Biochemist: The target is the microbial-type PARG catalytic domain-containing protein from Anaerotignum lactatifermentans.

Target sequence: MQESEKSLYTNRALYSPDVIFENNGGLISCDVITCASPNKSAAQKYCNVSNEENMEALKSRIKFLLDVAEDNSVNTLILGAYGAGVFGQSPTEVASVFVETLKNYDYHFANIIFAIPKGKNGNFECFKNVLLRK

Starting minibinder: MRPEIEVQEALILRFRDRRTGEVVDFIAPRPERGRRPLAELADGTELALHARDGGRPAVQPSSAAAPLSDLVLVEVRS

Co-folded model of the target and the binder:
């Protein structure tokens, strides 16, 4: 099934090595992965996508994203809320999928930083509670 | 070995690709109090991040149509 036709998109990514970020005369180099999360809001509003179909796409996409990072020997991975913004994914579900995927597969990342805007939607607290629970 | 997982408050950084003119938004960790958004990333003492991986951190952009190369910061949002 073509997920792009239902706004879930597909498992595709660009890996851009050595991207130069410039600010106020300072330069840093960082690799960048471009990989879209499924757009749950559009998929359910316009394409009659079920919760099950969206969850399947989300799990598949997060594994794909982590596999791309692993294949490129990423040691420190910086992630956002990955679809839990305007794309409408549940923050609890997104964070839980990351936890399960990292548990079920043998990745070699040393550090993963979830950078989450501290907005009105509770995403920051949700990611913190799910990812950092004991 | 299990990764160290952190959850940090983010800023939204808007860059312009110098070659294409494309505007791309990145979500990055908020720097510590009193530092500019990219000072943490450009600070040589932030070697803990770069030195720990021997390579480069990966950043998830919101969208891009082609490989990125040279980005100039044009706006910071929180």
């Amino acid at each position: 099934m073509q997920e792009s036709e239902k706004s879930l998109y597909t498992n595709r990514a660009l890996y851009s090595p050595d991207v130069i970020f410039e600010n106020n005369g300072g330069l840093i180099s960082c690799d960048v992965i471009t990989c879209a999360s499924p757009n749950k809001s559009a998929a359910q509003k316009y394409c009659n996508v079920s919760n099950e179909e969206n969850m399947e796409a989300l799990k598949s996409r997060i594994k794909f994203l982590l596999d791309v990072a692993e294949d490129n020997s990423v040691n420190t991975l910086i992630l956002g809320a990955y679809g839990a913004g305007v794309f409408g994914q549940s923050p609890t579900e997104v964070a839980s999928v990351f936890v399960e995927t990292l548990k079920n597969y043998d990745y070699h990342f040393a550090n993963i930083i979830f950078a989450i805007p501290k907005g009105k939607n509770g995403n920051f607290e949700c990611f913190k509670n799910v990812l950092l629970r004991k | 070995m299990r990764p160290e997982i952190e959850v940090q408050e983010a800023l939204i950084l808007r860059f312009r690709d110098r070659r294409t003119g494309e505007v791309v938004d990145f979500i990055a960790p908020r720097p510590e109090r009193g530092r500019r958004p990219l000072a943490e990333l450009a600070d040589g003492t932030e070697l803990a991040l770069h030195a720990r991986d021997g390579g480069r951190p990966a950043v998830q952009p919101s969208s891009a149509a082609a490989p990125l190369s040279d980005l100039v910061l044009v706006e910071v949002r929180s």

Structural biologist: The structures and binding effects here are computed rather than measured, so they could be mistaken.

Biochemist: In the binder, does changing alanine 64 to valine and proline 67 to threonine improve predicted binding, or is it a liability?

Structural biologist: Neither; it's predicted to be neutral. Both sit in a loop, where Ala64 only grazes the target's Thr34, and Pro67 its Leu14 and Ser16. Neither new side chain holds a contact, so there seems little to lose here. We keep the starting sequence as the working design.

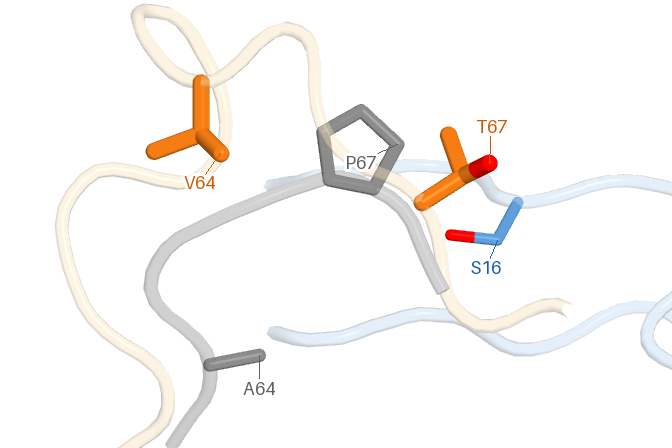
Alanine 64 to valine and proline 67 to threonine near target Ser16, with the old binder laid onto the new pose, old side chains gray, new ones orange and target residues blue. Here and below, any dashes link polar atoms that lie close in one sampled model; the text goes by what most predictions agree on, which may be fewer bonds.

Biochemist: Does the variant with leucine 49 to threonine and alanine 58 to leucine represent an improvement?

Structural biologist: No; predicted binding is neither better nor worse. Loop position 49 has no lasting contact either way. Ala58, in a strand, packs against the target's Ile33 and Val74 and forms backbone hydrogen bonds with its Thr76 and Ile78. Leucine loses all of that, perhaps through bulk, and the binder shifts. The contacts don't explain the even outcome.

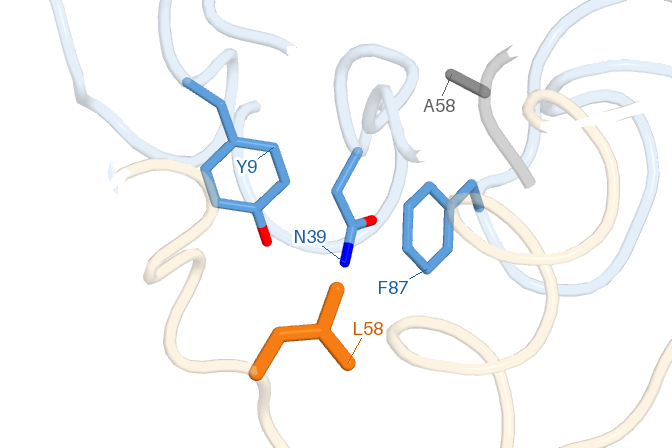
Alanine 58 to leucine with target Tyr9, Asn39 and Phe87, the old binder laid onto the new pose.

Biochemist: Would glutamate 6 to leucine, with leucine 68 to isoleucine, disrupt binding?

Structural biologist: No, modelled binding looks undisturbed. In the binder's first strand, Leu6 gives up glutamate's hydrogen bond to target Asn111 but still packs on Ile113 and pairs with the backbone of Ile112 and Phe114. That pairing probably matters more. In its loop, Ile68 keeps target Val19 and loses Val32.

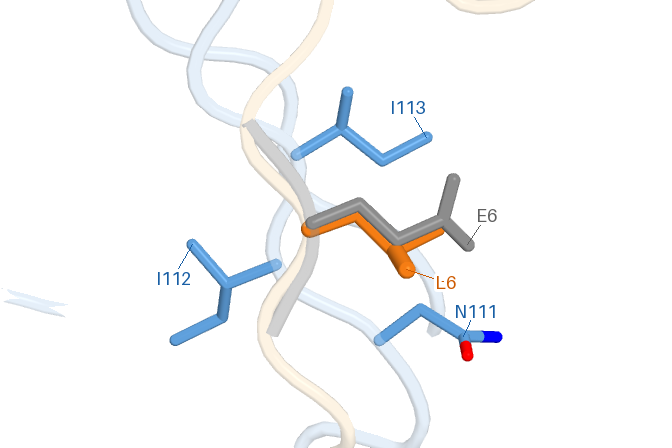
Glutamate 6 to leucine beside target Asn111, Ile112 and Ile113.

Biochemist: Do alanine 42 to lysine and arginine 56 to methionine help or hurt?

Structural biologist: Neither, in the prediction. Loop position 42 loses only a glancing touch on target Gly26. Uncharged Met56 can't form arginine's salt bridges to the target's Asp18 and Asp31. The binder shifts and the neighboring strand residues lose contacts, while its Leu38 finds target Ile28. Those salt bridges appear dispensable.

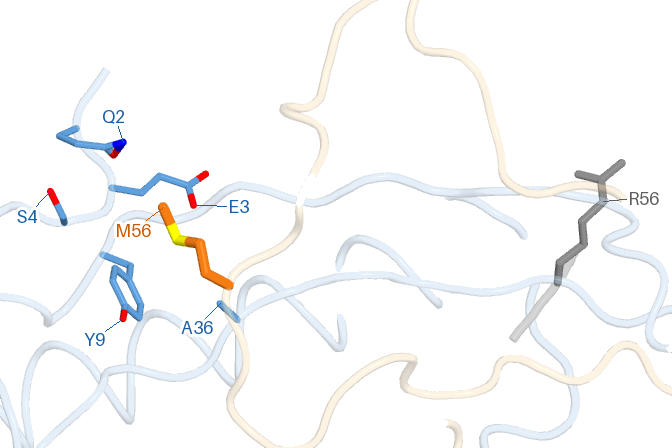
Arginine 56 to methionine with target Gln2, Glu3, Ser4, Tyr9 and Ala36, the old binder laid onto the new pose.

Biochemist: Is a variant with phenylalanine 26 to tryptophan, glutamine 60 to leucine and serine 69 to alanine an improvement?

Structural biologist: No, a large predicted regression, with a shifted pose. The bigger Trp26 keeps target Phe21 but loses Val32. Leu60 trades packing on target Tyr82 for a backbone bond to Ile78, and Ala69 loses its backbone bond to target Ile20. Several strand and loop contacts change together, so no single replacement can take the blame.

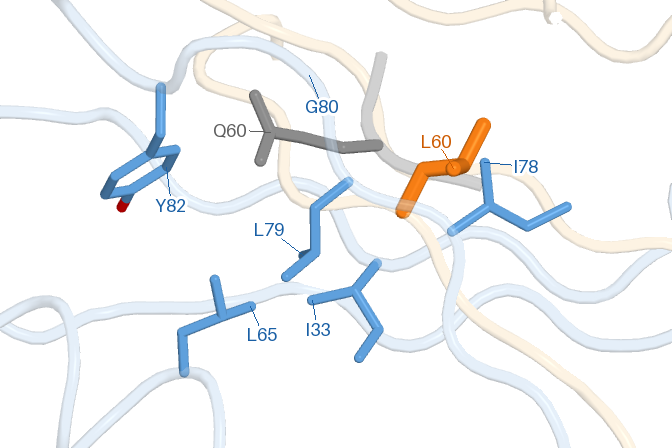
Glutamine 60 to leucine among target Ile33, Leu65, Ile78, Leu79 and Tyr82.

Biochemist: Would proline 57 to asparagine and serine 63 to asparagine disrupt binding?

Structural biologist: No, predicted binding holds level. In its strand, Pro57 packs on target Cys30 and bonds to the backbone of Asp31. Asn57 instead packs on the target's Ile33 and Leu77 and bonds to the backbone of Ile78, apparently a fair exchange. Loop position 63, previously free, touches target Met1. The working design is still the starting one.

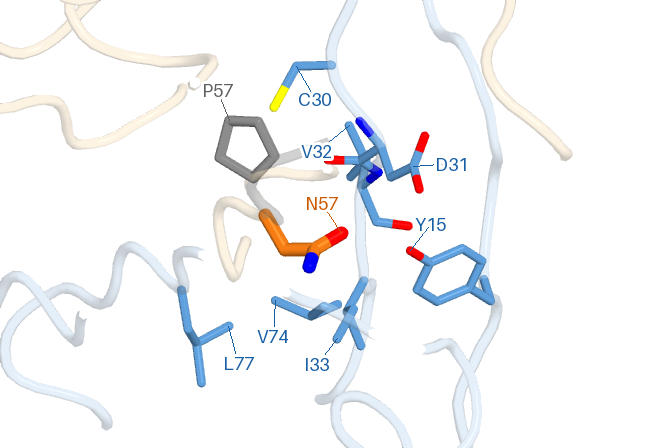
Proline 57 to asparagine near target Cys30, Asp31, Ile33 and Leu77.

Biochemist: Do isoleucine 27 to proline and glutamine 60 to valine improve binding, or are they a liability?

Structural biologist: They improve predicted binding, and both enter the working design. Pro27 retains the target's Gly80 and Ala115 and adds Leu79. Val60 retains target Tyr82, adds Leu65 and Leu79, and forms a backbone bond to Ile78. Valine favors strands and plausibly suits this hydrophobic patch better than polar glutamine. Binder Leu38 also gains target Phe21 and Asn23. The two replacements come together, so I can't divide the credit.

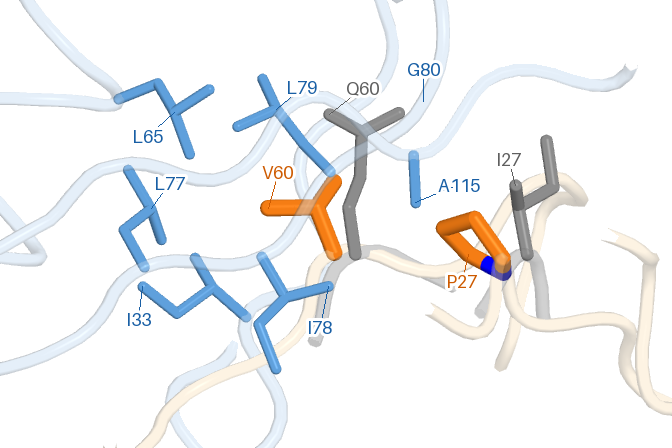
Glutamine 60 to valine and isoleucine 27 to proline around target Leu65, Ile78, Leu79, Gly80 and Ala115.

Biochemist: Does glutamate 40 to valine, with serine 69 to aspartate, represent an improvement?

Structural biologist: No; computed binding is about the same. Strand position 40 stays off the target. Asp69 keeps serine's hydrogen bond to target Ile20, which runs backbone to backbone and needs no particular side chain. Neither is carried forward.

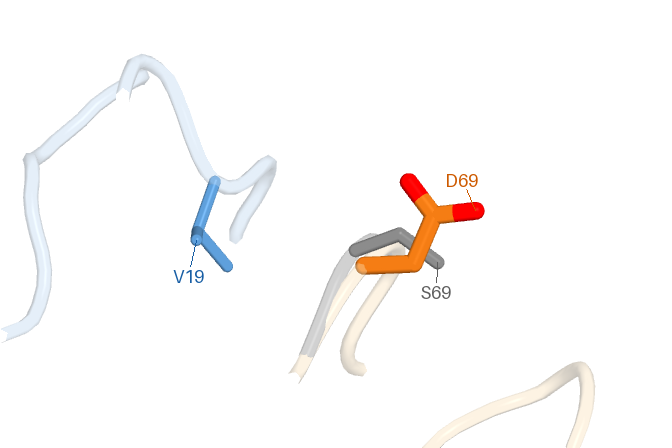
Serine 69 to aspartate near target Val19.

Biochemist: Would glutamate 4 to leucine, glutamate 6 to phenylalanine and valine 60 to phenylalanine disrupt binding?

Structural biologist: Yes, predicted binding is severely disrupted, and no reliable pose emerges. In the working design, positions 4 and 6 pair with the target's backbone from Ala110 to Phe114, while Val60 sits against its Leu65, Leu79 and Tyr82. Large rings might crowd these paired strands, but without a trustworthy structure that is a guess.

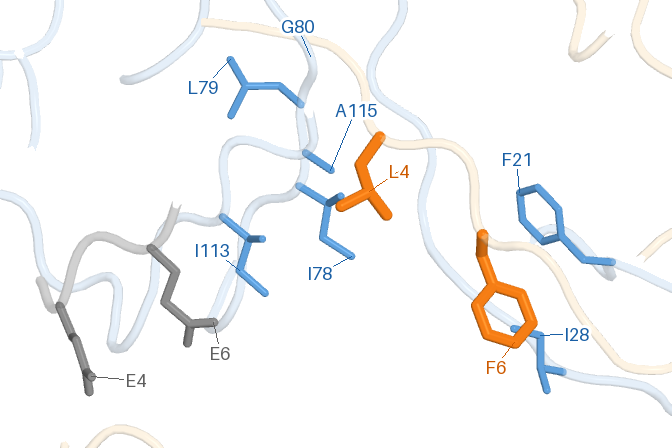
Glutamate 4 to leucine and glutamate 6 to phenylalanine, laid onto the earlier design's pose, with target Phe21, Ile78, Ile113 and Ala115.

Biochemist: Are proline 31 to alanine, alanine 64 to proline and serine 69 to aspartate a help or a liability?

Structural biologist: A predicted help, and all three join the working design. Their own contacts don't explain it: loop positions 31 and 64 have no stable partner before or after, and Asp69 loses the bond to target Ile20, merely brushing it and Val19. Elsewhere, binder Leu49 gains target Ile78 and binder Leu68 gains target Val32. Moving prolines may reshape the loops and seat those leucines better.

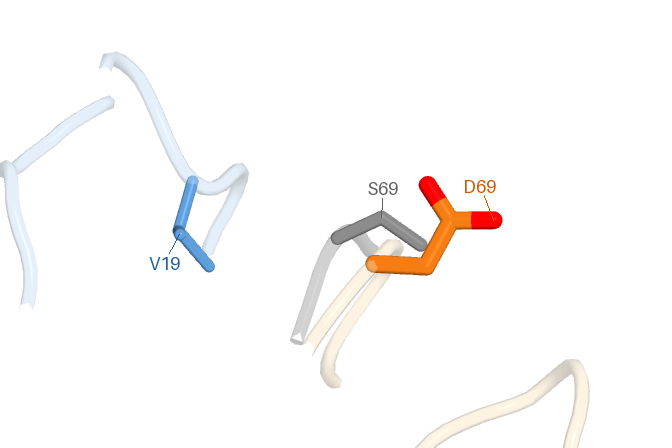
Serine 69 to aspartate beside target Val19.

Biochemist: Does the variant with proline 29 to alanine, leucine 38 to tyrosine and aspartate 70 to glutamate bind better?

Structural biologist: No, it's predicted to be far worse. Loop residue Pro29 packs on the target's Ile78, Ile113 and Ala115, whereas the smaller alanine hardly reaches Ala115. Leu38, in a strand, packs on target Phe21 and Ile28 and hydrogen bonds to Asn23; tyrosine keeps none of this. Glu70 sits more firmly on target Ile20, which probably can't offset so much lost hydrophobic packing.

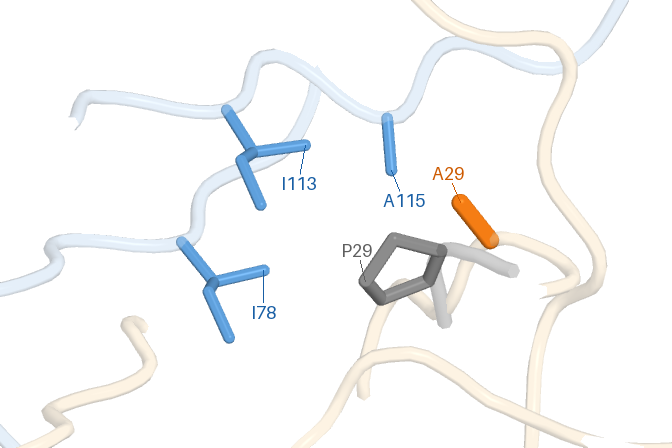
Proline 29 to alanine facing target Ile78, Ile113 and Ala115.

Biochemist: Would leucine 49 to phenylalanine and valine 59 to isoleucine disrupt binding?

Structural biologist: No, they enhance predicted binding, and the working design takes both. Phe49 keeps leucine's contacts with the target's Phe21, Cys30 and Ile78 and extends to Ile28, so the ring seems to cover this hydrophobic surface more fully. Ile59 matches valine, packing on target Cys30 and Ile78 and pairing with the backbone of Asp31 and Ile33.

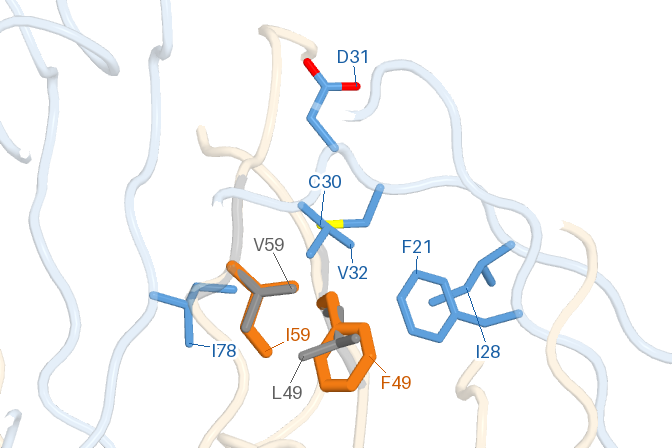
Valine 59 to isoleucine and leucine 49 to phenylalanine against target Phe21, Ile28, Cys30 and Ile78.

Biochemist: Do alanine 10 to glutamate and aspartate 53 to proline improve binding, or are they a liability?

Structural biologist: They're a predicted liability, though both loop residues gain contacts. Glu10 keeps the target's Ala115 and Ile116 and adds Pro117, and Pro53 turns a faint touch on target Asn75 into a backbone hydrogen bond. Binder Pro27, however, loses target Ala115. Putting a charge against nonpolar residues could be costly, but the contacts leave the cause unsettled.

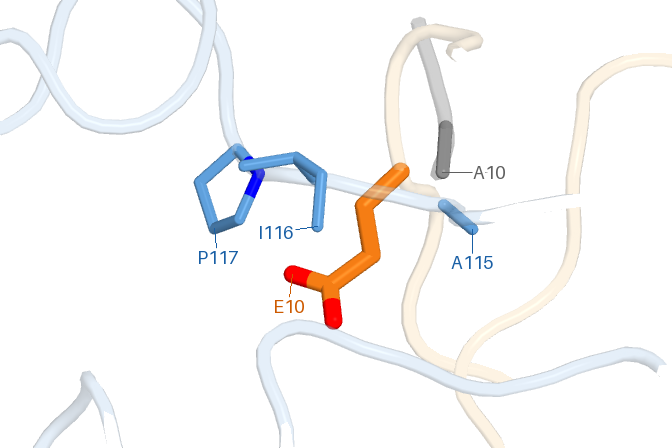
Alanine 10 to glutamate beside target Ala115, Ile116 and Pro117.

Biochemist: Is glutamine 8 to glutamate, with isoleucine 59 back to valine, an improvement?

Structural biologist: No, modelled binding is level. Glu8 still packs on target Ile113 and pairs with Phe114 and Ile116, and Val59 has the same partners as isoleucine. That suggests Phe49 supplies most of the earlier gain, although the change at 8 makes the comparison imperfect. Ile59 stays.

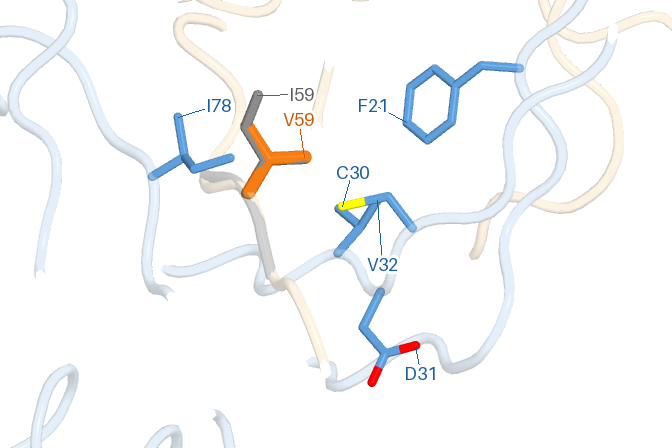
Isoleucine 59 to valine near target Cys30, Asp31, Val32 and Ile78.

Biochemist: Would leucine 38 to phenylalanine and alanine 51 to valine disrupt binding?

Structural biologist: Yes, predicted binding suffers. Phe38 keeps leucine's contacts and adds packing on the target's Glu22 and Asn23, while Val51 loses a marginal touch on target Thr76. But binder Pro29 loses target Ile78 and Ile113, and binder Phe49 loses target Cys30. The ring may displace those residues. Both variants with an aromatic at 38 fare worse, though neither isolates it.

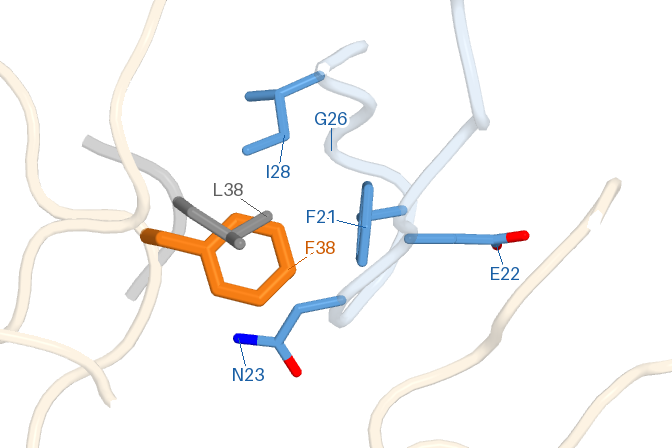
Leucine 38 to phenylalanine near target Phe21, Glu22, Asn23 and Ile28.

Biochemist: Do arginine 2 to lysine and arginine 56 to isoleucine help or hurt?

Structural biologist: Neither, as predicted here. Lys2, near the binder's tip, lets go of target Lys103. Ile56 swaps the salt bridge with target Asp31 for packing on Ser73 and Val74, and preserves the backbone bonds to Asn75 and Thr76. As with methionine, the charge at 56 looks optional.

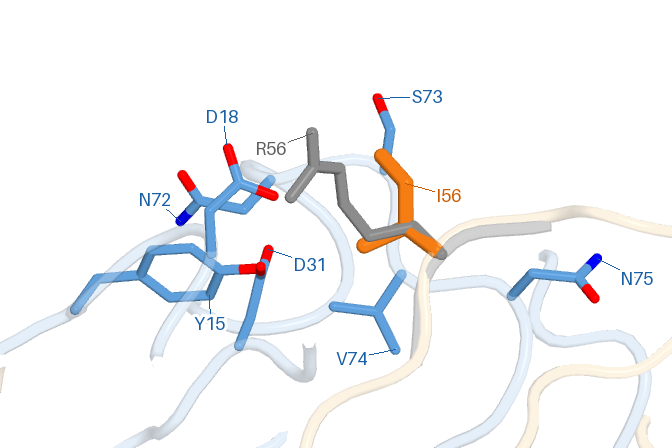
Arginine 56 to isoleucine near target Asp31, Ser73, Val74 and Asn75.

Biochemist: Does the variant with phenylalanine 49 to valine, arginine 52 to glutamate and valine 72 to leucine represent an improvement?

Structural biologist: No, a predicted regression. The short Val49 reaches only target Phe21, abandoning Ile28, Cys30 and Ile78. Loop residue Arg52 forms backbone hydrogen bonds with the target's Asn75 and Thr76 and packs on Ala110 and Asn111; glutamate loses them all. Leu72 rests more firmly on target Glu22, but either loss could outweigh that.

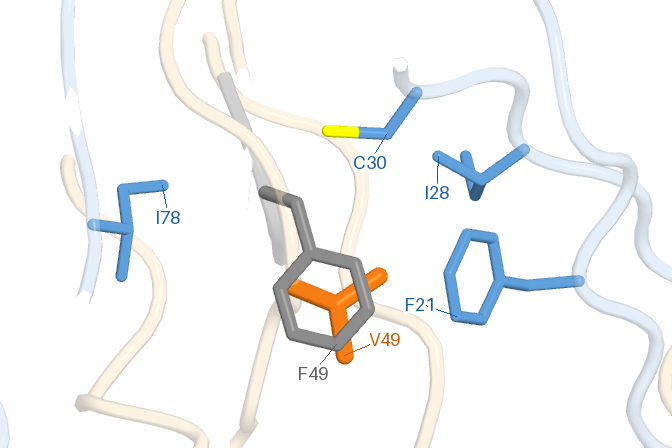
Phenylalanine 49 to valine facing target Phe21, Ile28, Cys30 and Ile78.

Biochemist: Would glutamate 9 to serine and proline 27 to glutamate disrupt binding?

Structural biologist: No, computed binding looks undisturbed. Ser9 loses the salt bridge to target Lys118 but still touches it and Phe124. Glu27 keeps target Gly80 and trades Leu79 and Ala115 for Pro117. Proline thus seems replaceable, which hints that Val60 matters more in their joint gain. Neither replacement is kept.

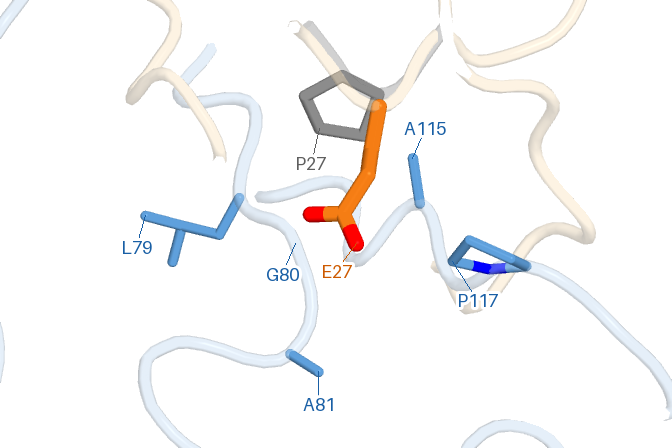
Proline 27 to glutamate near target Leu79, Gly80, Ala115 and Pro117.

Biochemist: Do glutamate 9 to valine and arginine 52 to tyrosine improve binding, or are they a liability?

Structural biologist: They're a liability in the prediction. Val9 keeps target Lys118 and Phe124 without the salt bridge, and Tyr52 retains all of arginine's listed partners, so the contacts explain little. Losing that bridge is tolerated with serine, and both variants lacking Arg52 fare worse. Arginine may therefore matter, though valine could have its own cost.

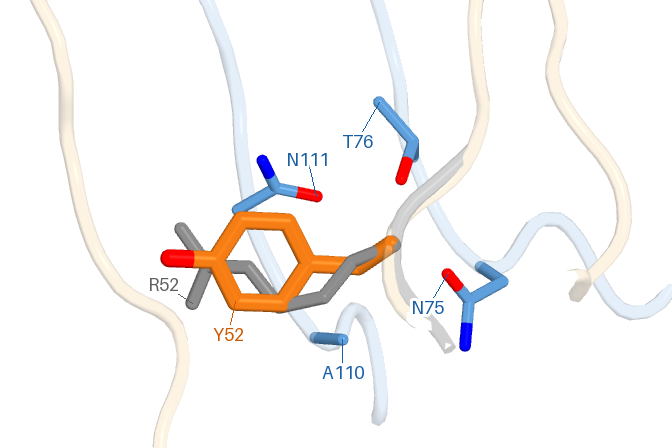
Arginine 52 to tyrosine beside target Asn75, Thr76, Ala110 and Asn111.

Biochemist: Which design is best overall?

Structural biologist: The working design, carrying Pro27, Ala31, Phe49, Ile59, Val60, Pro64 and Asp69. It is predicted to bind far better than the start, with a confidently modelled interface.

Its sequence: MRPEIEVQEALILRFRDRRTGEVVDFPAPRAERGRRPLAELADGTELAFHARDGGRPAIVPSSPAAPLDDLVLVEVRS

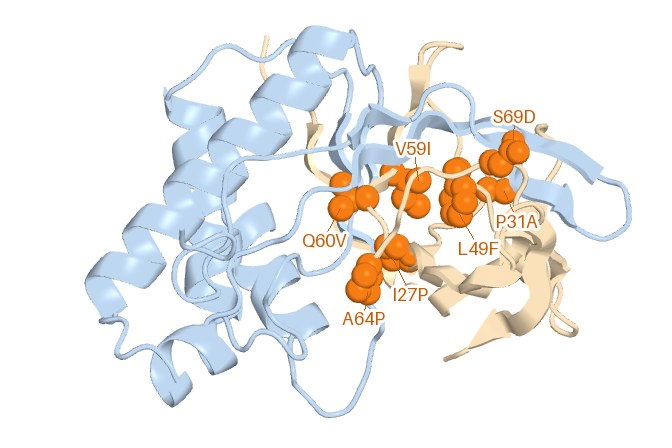
The whole final complex, with the target pale blue, the binder pale orange and side chains that differ from the start as orange spheres.

Biochemist: What does this target want from a binder?

Structural biologist: The predictions favor backbone pairing supported by well-fitted hydrophobic side chains. Binder residues 4 to 10 run along the target's Ala110 to Ile116, with Ile5 and Val7, both left unvaried, against its helices. Binder residues 56 to 60 pair with the target around Asp31 to Ile33 and Asn75 to Ile78, while binder Leu71 and Leu73 pair along target Ile20 to Glu22.

On the binder, they favor valine at 60, valine or isoleucine at 59, phenylalanine at 49, leucine at 38 and proline at 29, covering the target's Phe21, Ile28, Cys30, Ile78 and Leu79. Alanine at 10 and arginine at 52 look worth keeping, whereas the salt bridges from 9 and 56 seem optional.

They argue against aromatics at 38, bulkier residues at 60, shrinking 29 or 49, and loading the first strand with large hydrophobics, though each warning rests on combined replacements. An added contact is a poor guide when established packing is lost nearby.